# Side-chain substitutions in a minibinder against PurS

The target is PurS, a subunit of phosphoribosylformylglycinamidine synthase, an enzyme of purine biosynthesis.

Target sequence: MTTEIEIQVGLKSGMADPEGVNVKKALDLLGFDSVKKVDSVKCYRIIIDKNEAEAIKESEEICKKLLANPVVHEYSISVAK

The site consists mainly of two loop-rich stretches of PurS, Gly14 to Val21 and Cys63 to His73, together with Leu11 and Ser40. The binder has 77 residues and faces this site with two helices.

Starting design: SKKAEAASIALKMIFGEIEYIVESLAVNGKTKSEARKILKEFIEEVLEKFKKYIGKFAQMIYDFAEEKIQEIFALYQ

A model of the two together, with the target as the first chain:
């Protein structure tokens, strides 16, 4: 049994990132003046050979051990089908 | 050779992350002093996780972070 997990990792809430700032500047140049902020988020899609409950548990460990650093990051985990 | 390969992979990832974080802090208007504190905590977390593979490179990693703080913050004033 396999489960596909989606992990989104970004900077902590309220922090701007350079990629998002550059996208915002480009949008201003293109006339999208109602856009107030752009935040970039890294998305990982991971296939785990476990049921959903166990795959979510393993994904939490993956985030804590590799993909995220609690000093600067926030992350979310969801099941993708 | 396995240990050396793991250290190389980890260091490459860590240096890339440090550079991105330093630029992020500059964009957010942090001072160099604030950036040093944040990078110190970030690096301590990384060293705790990867001590077996990269612990002996700790000073190199701290030096890289300082170099990037000086270099990148000069671009943002």
């Amino acid at each position: 049994m396999t489960t596909e997990i989606e992990i989104q990792v970004g900077l902590k809430s309220g922090m701007a990132d350079p990629e998002g700032v550059n996208v915002k500047k480009a949008l201003d140049l293109l006339g999208f003046d109602s856009v107030k902020k752009v935040d970039s988020v890294k998305c990982y899609r991971i296939i785990i050979d476990k049921n959903e409950a166990e795959a979510i548990k393993e994904s939490e460990e993956i985030c804590k051990k590799l993909l995220a650093n609690p000093v600067v990051h926030e992350y979310s985990i969801s099941v993708a089908k | 050779s396995k240990k050396a390969e793991a250290a190389s992979i980890a260091l490459k990832m860590i240096f890339g992350e440090i550079e991105y974080i330093v630029e992020s802090l500059a964009v957010n208007g942090k001072t160099k002093s604030e950036a040093r504190k944040i990078l110190k905590e970030f690096i301590e977390e990384v060293l705790e996780k990867f001590k077996k593979y990269i612990g002996k490179f700790a000073q190199m990693i701290y030096d890289f972070a300082e170099e990037k703080i000086q270099e990148i913050f000069a671009l943002y004033q």

All structures and outcomes described here are computed predictions, and none comes from an experiment. Each mutant is built on the best design so far and compared with it.

## Mutant 1: V46S

Val46, in binder helix 2, only grazes target Asn69. Replacing it with serine leaves predicted binding about the same, and valine stays. Ser46 hydrogen-bonds to Asn69, and binder Met13 gains contact with target Leu66, but these additions bring no clear benefit.

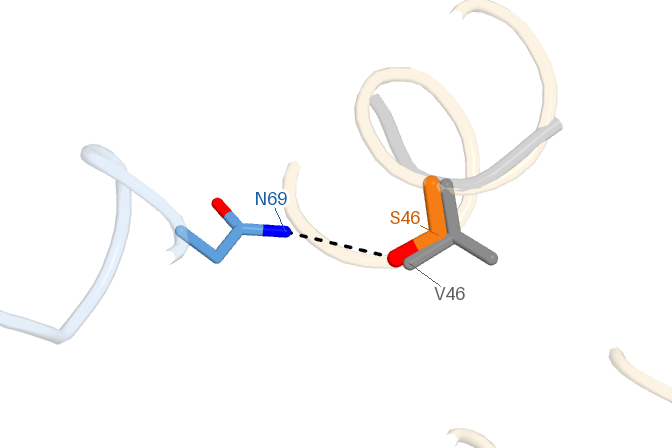
V46S beside target Asn69, with the old side chain in gray, the new one in orange and the target in blue. Each close-up shows one of several predicted models, with close polar atoms joined by dashes; the text follows the consensus of the predictions, so the two can differ.

## Mutant 2: N28I

Asn28, in binder helix 1, lies against target Met15 and Ala16 and hydrogen-bonds to the Ala16 backbone. Isoleucine here is predicted to impair binding and is dropped. The mutant cannot be placed reliably on the target, plausibly because a hydrocarbon side chain cannot supply that bond.

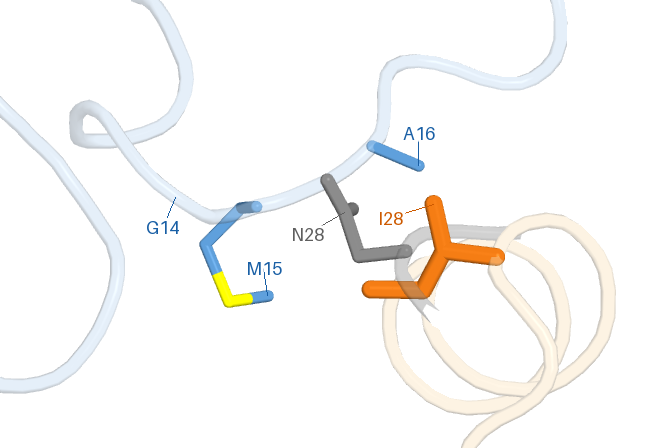
N28I with target Gly14, Met15 and Ala16.

## Mutant 3: S24D

Ser24, in binder helix 1, brushes target Leu11, Ala16, Asp17 and Pro18. The aspartate mutant is far inferior by the score and is discarded. Its binding geometry is uncertain, but a larger, charged group may crowd the loop and repel Asp17.

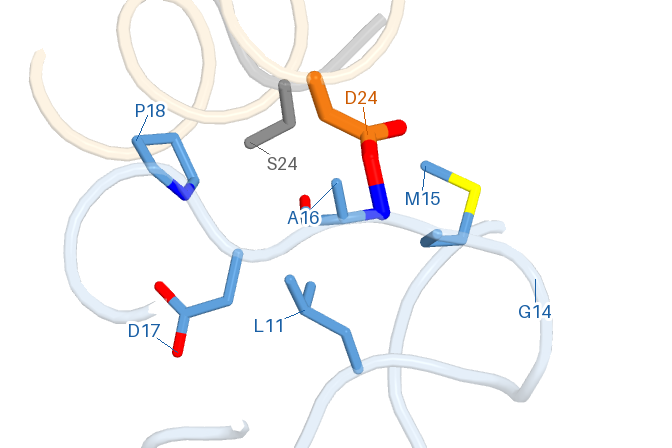
S24D with target Leu11 and Gly14 through Pro18.

## Mutant 4: V46E

Binder Val46, in marginal contact with target Asn69, now becomes glutamate. This substitution is predicted to improve binding and is carried forward. Glu46 hydrogen-bonds to Asn69, while binder Lys49 loses its bond to the backbone of target Lys64. Serine also bonds to Asn69, so the advantage may lie in glutamate's reach or charge.

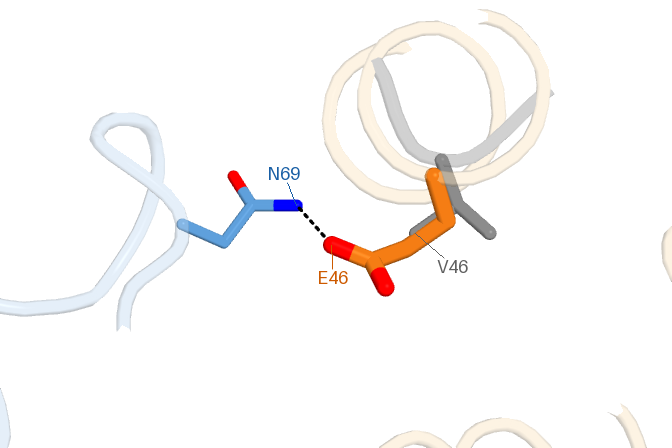
V46E beside target Asn69.

## Mutant 5: E41R

Glu41, in binder helix 2, rests on target Val71. With arginine the score is essentially unchanged, so glutamate remains. Arg41 meets the same valine, suggesting that this contact uses the aliphatic stem of the side chain and is indifferent to charge.

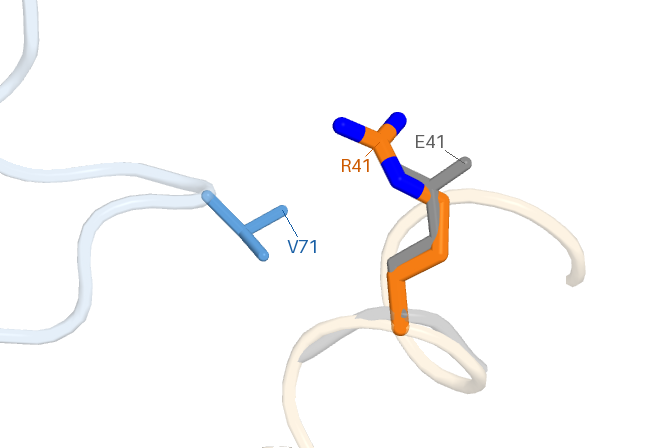
E41R beside target Val71.

## Mutant 6: E23I

Isoleucine replaces Glu23 of binder helix 1, which leans on target Pro18. The change is predicted to impair binding severely and is rejected. No dependable model of the complex emerges. A side chain branched near the backbone may suit this helical position poorly.

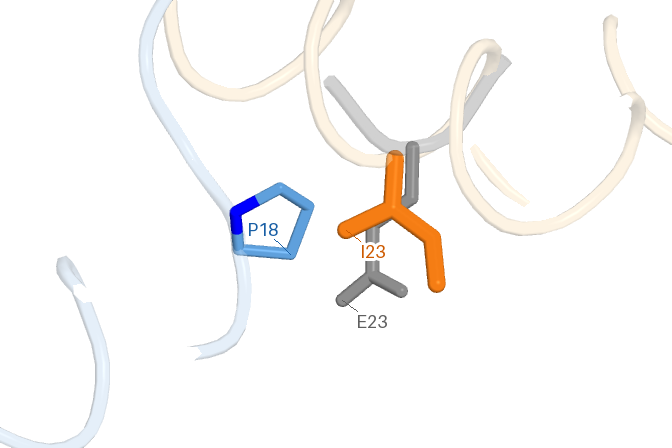
E23I beside target Pro18.

## Mutant 7: E23Y

The same binder glutamate, against target Pro18, becomes tyrosine. This mutant is inferior by the score, and Glu23 stays. Tyr23 still touches Pro18, so the contacts do not explain the loss. Both replacements remove a negative charge and a good helix former, either of which could matter.

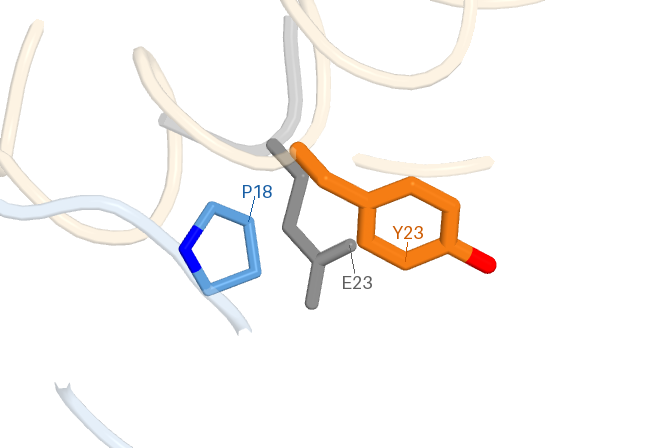
E23Y beside target Pro18.

## Mutant 8: S24D

In the best design so far, which carries Glu46, binder Ser24 sits against target Pro18. Aspartate in this background is predicted to impair binding greatly and is not kept. Once more the binder's placement is unresolved, consistent with a poor fit for a carboxylate near target Asp17.

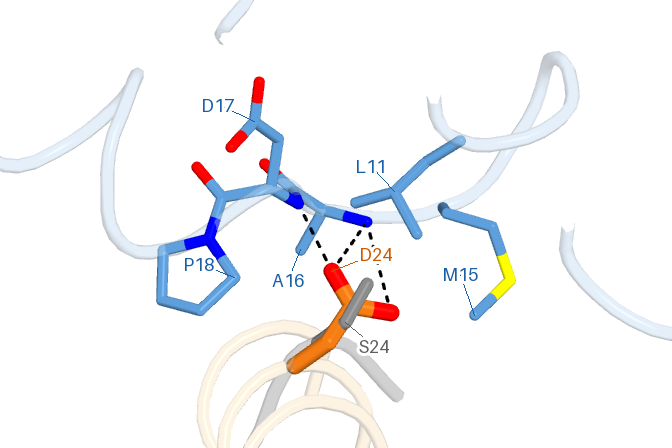
S24D with target Leu11 and Met15 through Pro18.

## Mutant 9: Y20F, S24V and N28D

In binder helix 1, Tyr20 contacts target Asp17 and Pro18 and hydrogen-bonds to Asp17. Binder Ser24 touches Pro18, while binder Asn28 meets Met15 and bonds to the Ala16 backbone. The triple mutant is inferior by the score and is set aside.

Phe20 shifts to target Leu11, Val24 contacts Leu11, Met15 and Pro18, and Asp28 keeps the Ala16 bond but leaves Met15. Binder Val27 gains contact with Pro18. The added nonpolar packing may not repay the lost tyrosine hydrogen bond, although the substitutions cannot be judged separately.

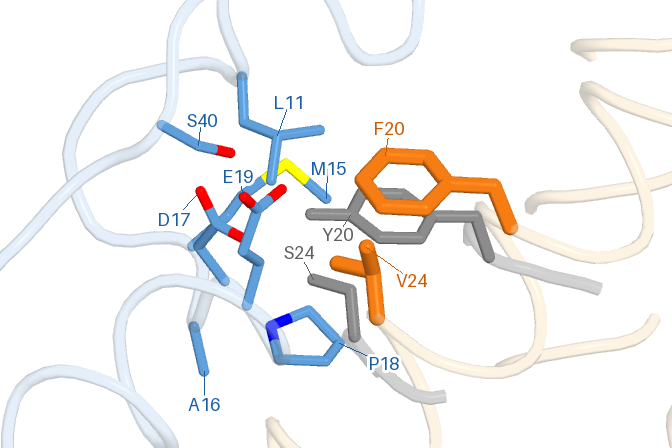
S24V and Y20F with target Leu11, Met15 through Glu19, and Ser40.

## Mutant 10: E45V

Glu45, in binder helix 2, lies across target Asn69 and Pro70. Valine here is predicted to improve binding greatly and is adopted. Val45 retains only the Asn69 contact. Elsewhere, binder Tyr20 trades packing against target Asp17 for Leu11, and binder Val27 reaches target Ala16. These shifts do not obviously explain so large a gain. Perhaps valine avoids the cost of stripping water from a partly buried carboxylate.

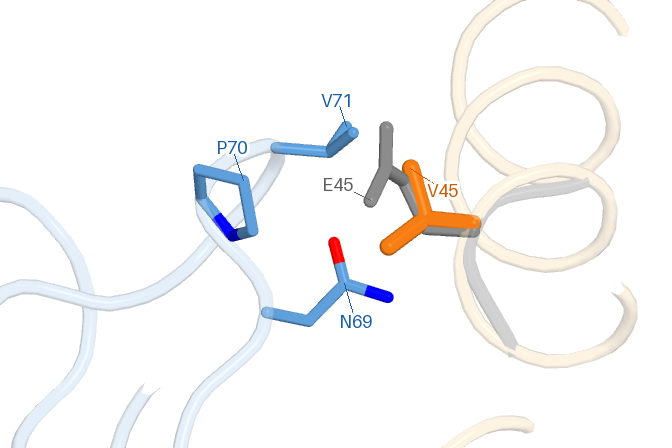
E45V with target Asn69, Pro70 and Val71.

## Mutant 11: I38L, E46S and K49F

In binder helix 2, Ile38 skims target Val71 and Val72, Glu46 bonds to Asn69, and Lys49 touches Lys65 and bonds to the Ala68 backbone. Changing all three gives a mutant far inferior by the score, and none is retained.

Leu38 settles against both valines and Ser46 keeps the Asn69 bond. Phe49 still touches Lys65 but cannot donate a side-chain hydrogen bond. That loss, along with giving up the glutamate favored at position 46, probably outweighs the extra packing.

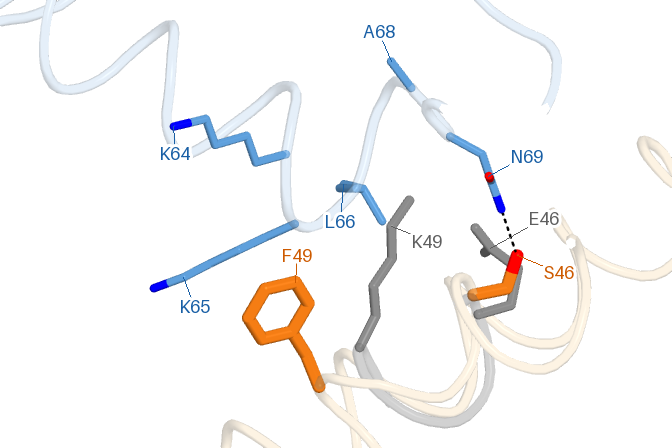
K49F and E46S with target Lys64, Lys65, Leu66, Ala68 and Asn69.

## Mutant 12: V27L

Val27, in binder helix 1, contacts target Ala16 and Val21. The leucine mutant is superior by the score and becomes the best design so far. Leu27 spans target Pro18 and Val21, and binder Asn28 gains a hydrogen bond to the backbone of target Gly14. Leucine's greater length and helix preference may seat this end of the helix better against the loop.

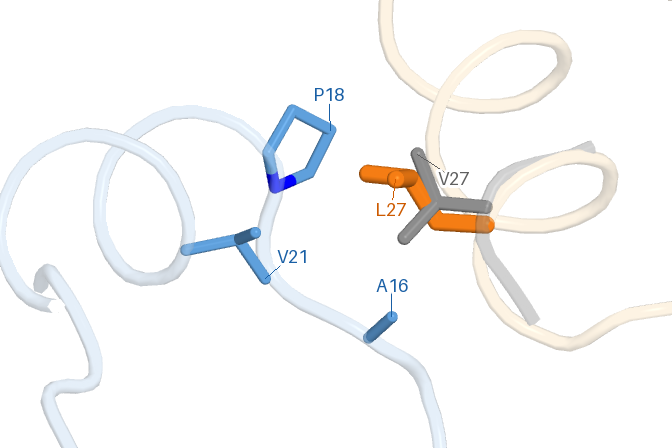
V27L with target Ala16, Pro18 and Val21.

## Mutant 13: Y20L, L27M and N28I

Binder Tyr20 now touches target Leu11 and Pro18 and bonds to Asp17 and the Glu19 backbone. Binder Leu27 covers Pro18 and Val21, while binder Asn28 touches Met15 and bonds to the Gly14 and Ala16 backbone. Together the substitutions are predicted to impair binding, and they are dropped.

Leu20 and Met27 preserve the nonpolar contacts, Met27 adds Ala16, and Ile28 touches only Ala16. The hydrogen bonds from positions 20 and 28 disappear, a likely cause that agrees with the result for N28I alone.

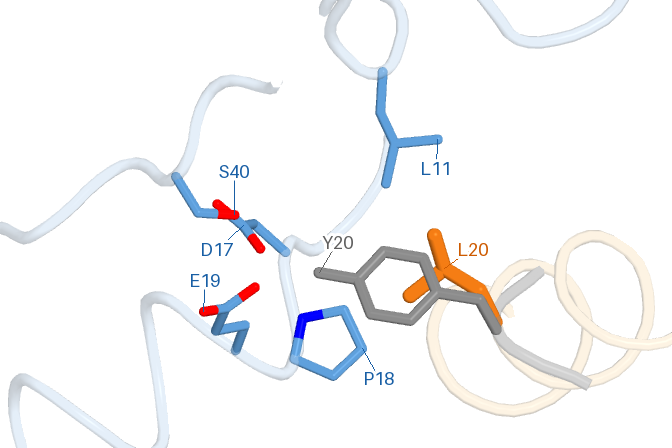
Y20L with target Leu11, Asp17, Pro18, Glu19 and Ser40.

## Mutant 14: M13D

Met13, in binder helix 1, presses against target Leu66. By the score, aspartate is far inferior, so methionine stays. Asp13 makes no persistent target contact, although binder Leu27 picks up target Ala16. A short, charged side chain is presumably unable to cover the hydrophobic leucine.

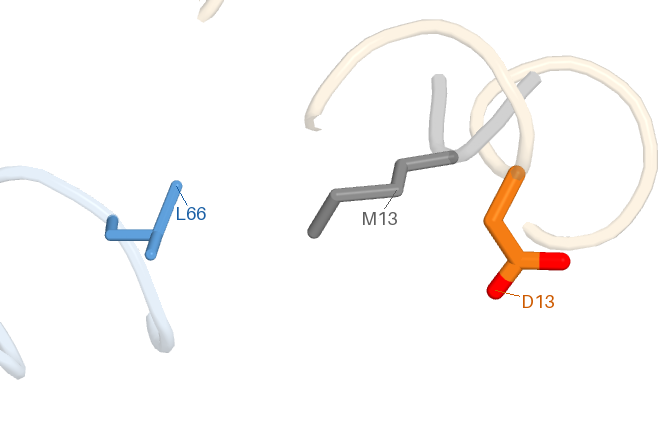
M13D beside target Leu66.

## Mutant 15: E17D, F42S and E46R

Glu17, in binder helix 1, hydrogen-bonds to target His73. In helix 2, Phe42 lies against target Asn69 and Val72, and both its backbone and Glu46 bond to Asn69. The combination is predicted to impair binding sharply and is rejected.

The shorter Asp17 scarcely reaches His73. Ser42 adds a side-chain bond to Asn69 but exchanges its packing for target Val71, and Arg46 turns to the backbone of target Leu66. Binder Tyr20, Leu27 and Val45 gain packing, yet Asn28 loses its Met15 contact and its bonds to the target backbone. The disturbance appears to spread across the interface, and no single substitution can be blamed.

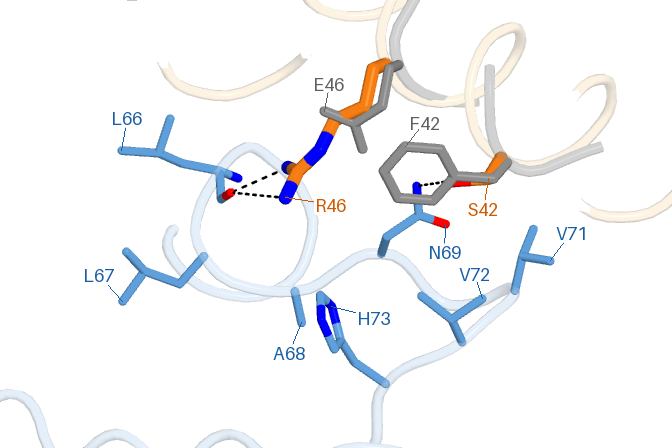
F42S and E46R with target Leu66 through Asn69 and Val71 through His73.

## Mutant 16: A10L, K49R and F50H

Ala10, in binder helix 1, has no lasting target contact. In helix 2, Lys49 touches target Lys65 and bonds to the Ala68 backbone, while Phe50 rests on target Leu66. This set is predicted to improve binding, and all three substitutions are carried forward.

Arg49 bonds to the backbone of target Lys64, Leu66 and Ala68 and lies along Lys65 and Leu66. His50 bonds to the Lys65 backbone, and Leu10 just reaches Leu66. A target helix ends here, and its exposed carbonyls probably suit these hydrogen-bond donors, though the gain belongs to the set as a whole.

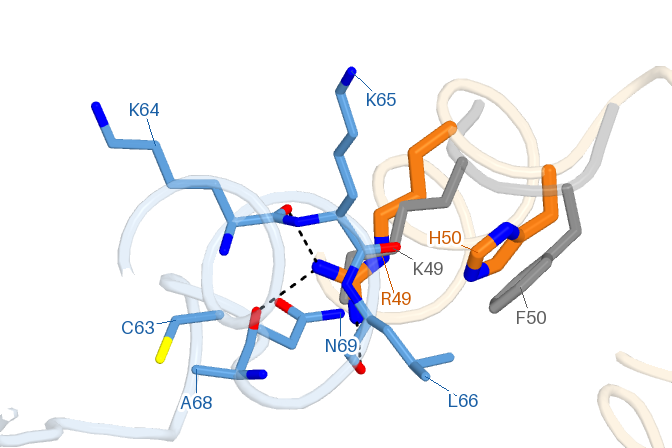
K49R and F50H with target Cys63 through Leu66, Ala68 and Asn69.

## Mutant 17: F42Y

Binder Phe42, which contacts target Asn69 and Val72, becomes tyrosine. Predicted binding hardly changes, and phenylalanine is retained. Tyr42 preserves both contacts and the backbone bond to Asn69, while binder Glu17 gains packing against target His73. The added hydroxyl seems to find no partner.

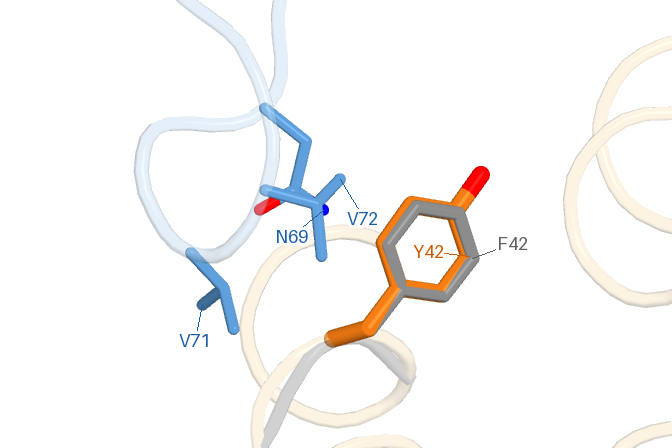
F42Y with target Asn69, Val71 and Val72.

## Mutant 18: F42I

Isoleucine replaces the binder's Phe42 ring beside target Asn69 and Val72. The two designs are comparable by the score, so Phe42 stays. Ile42 keeps the backbone bond and contacts target Val71 and Val72. Binder Glu17 and Val45 gain packing against target His73 and Pro70, respectively, while binder Asn28 loses its Gly14 bond. An aromatic ring appears unnecessary here.

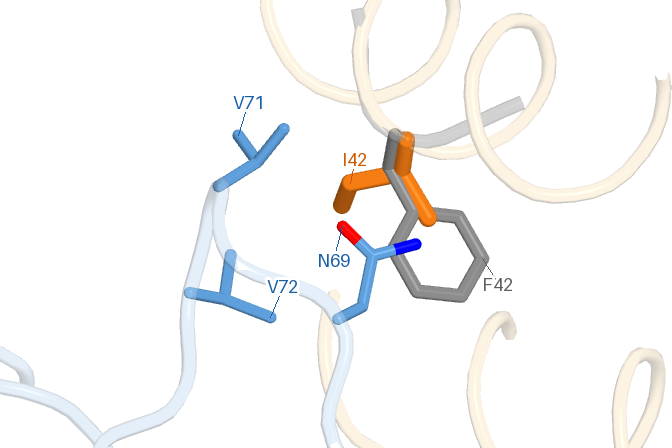
F42I with target Asn69, Val71 and Val72.

## What PurS wants from a binder

The best design overall is mutant 16, which carries A10L, V27L, E45V, V46E, K49R and F50H. It is far superior to the start by the score, and its interface is predicted with confidence.

Final design: SKKAEAASILLKMIFGEIEYIVESLALNGKTKSEARKILKEFIEVELERHKKYIGKFAQMIYDFAEEKIQEIFALYQ

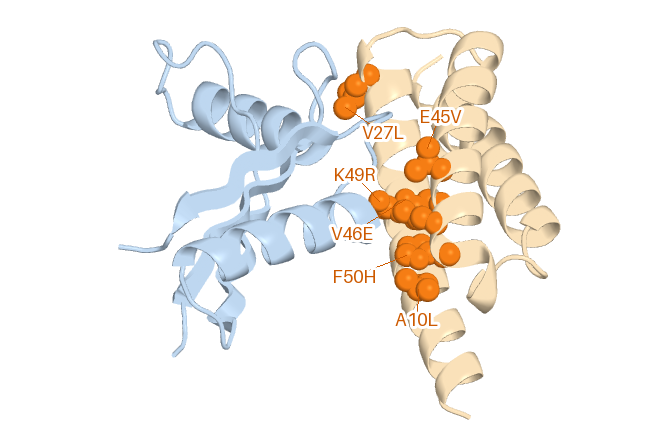
The final complex, with the target in pale blue, the binder in pale orange and side chains that differ from the start as orange spheres.

On binder helix 1, the predictions favor hydrogen-bonding groups set among nonpolar contacts. Tyr20 bonds to target Asp17, Ser40 and the Glu19 backbone, while the small Ser24 and the amide of Asn28 engage the backbone around target Ala16. Hydrophobic Met13 covers target Leu66, and Leu27 covers Pro18 and Val21. Glutamate is preferred at position 23. Binder Glu17 and Ile21 meet target His73 and Val72, respectively, although neither is tested alone.

On helix 2, the predictions favor valine at 45 and glutamate at 46 beside target Asn69. They also favor the donors Arg49 and His50, introduced with Leu10, facing the target backbone from Lys64 to Ala68. Position 41 accepts glutamate or arginine, and position 42 accepts phenylalanine, tyrosine or isoleucine.

The predictions disfavor aspartate at 13 or 24, isoleucine or tyrosine at 23, and isoleucine at 28. They also disfavor the tested combinations that replace a hydrogen-bonding side chain at 20 or 49 with a purely nonpolar one.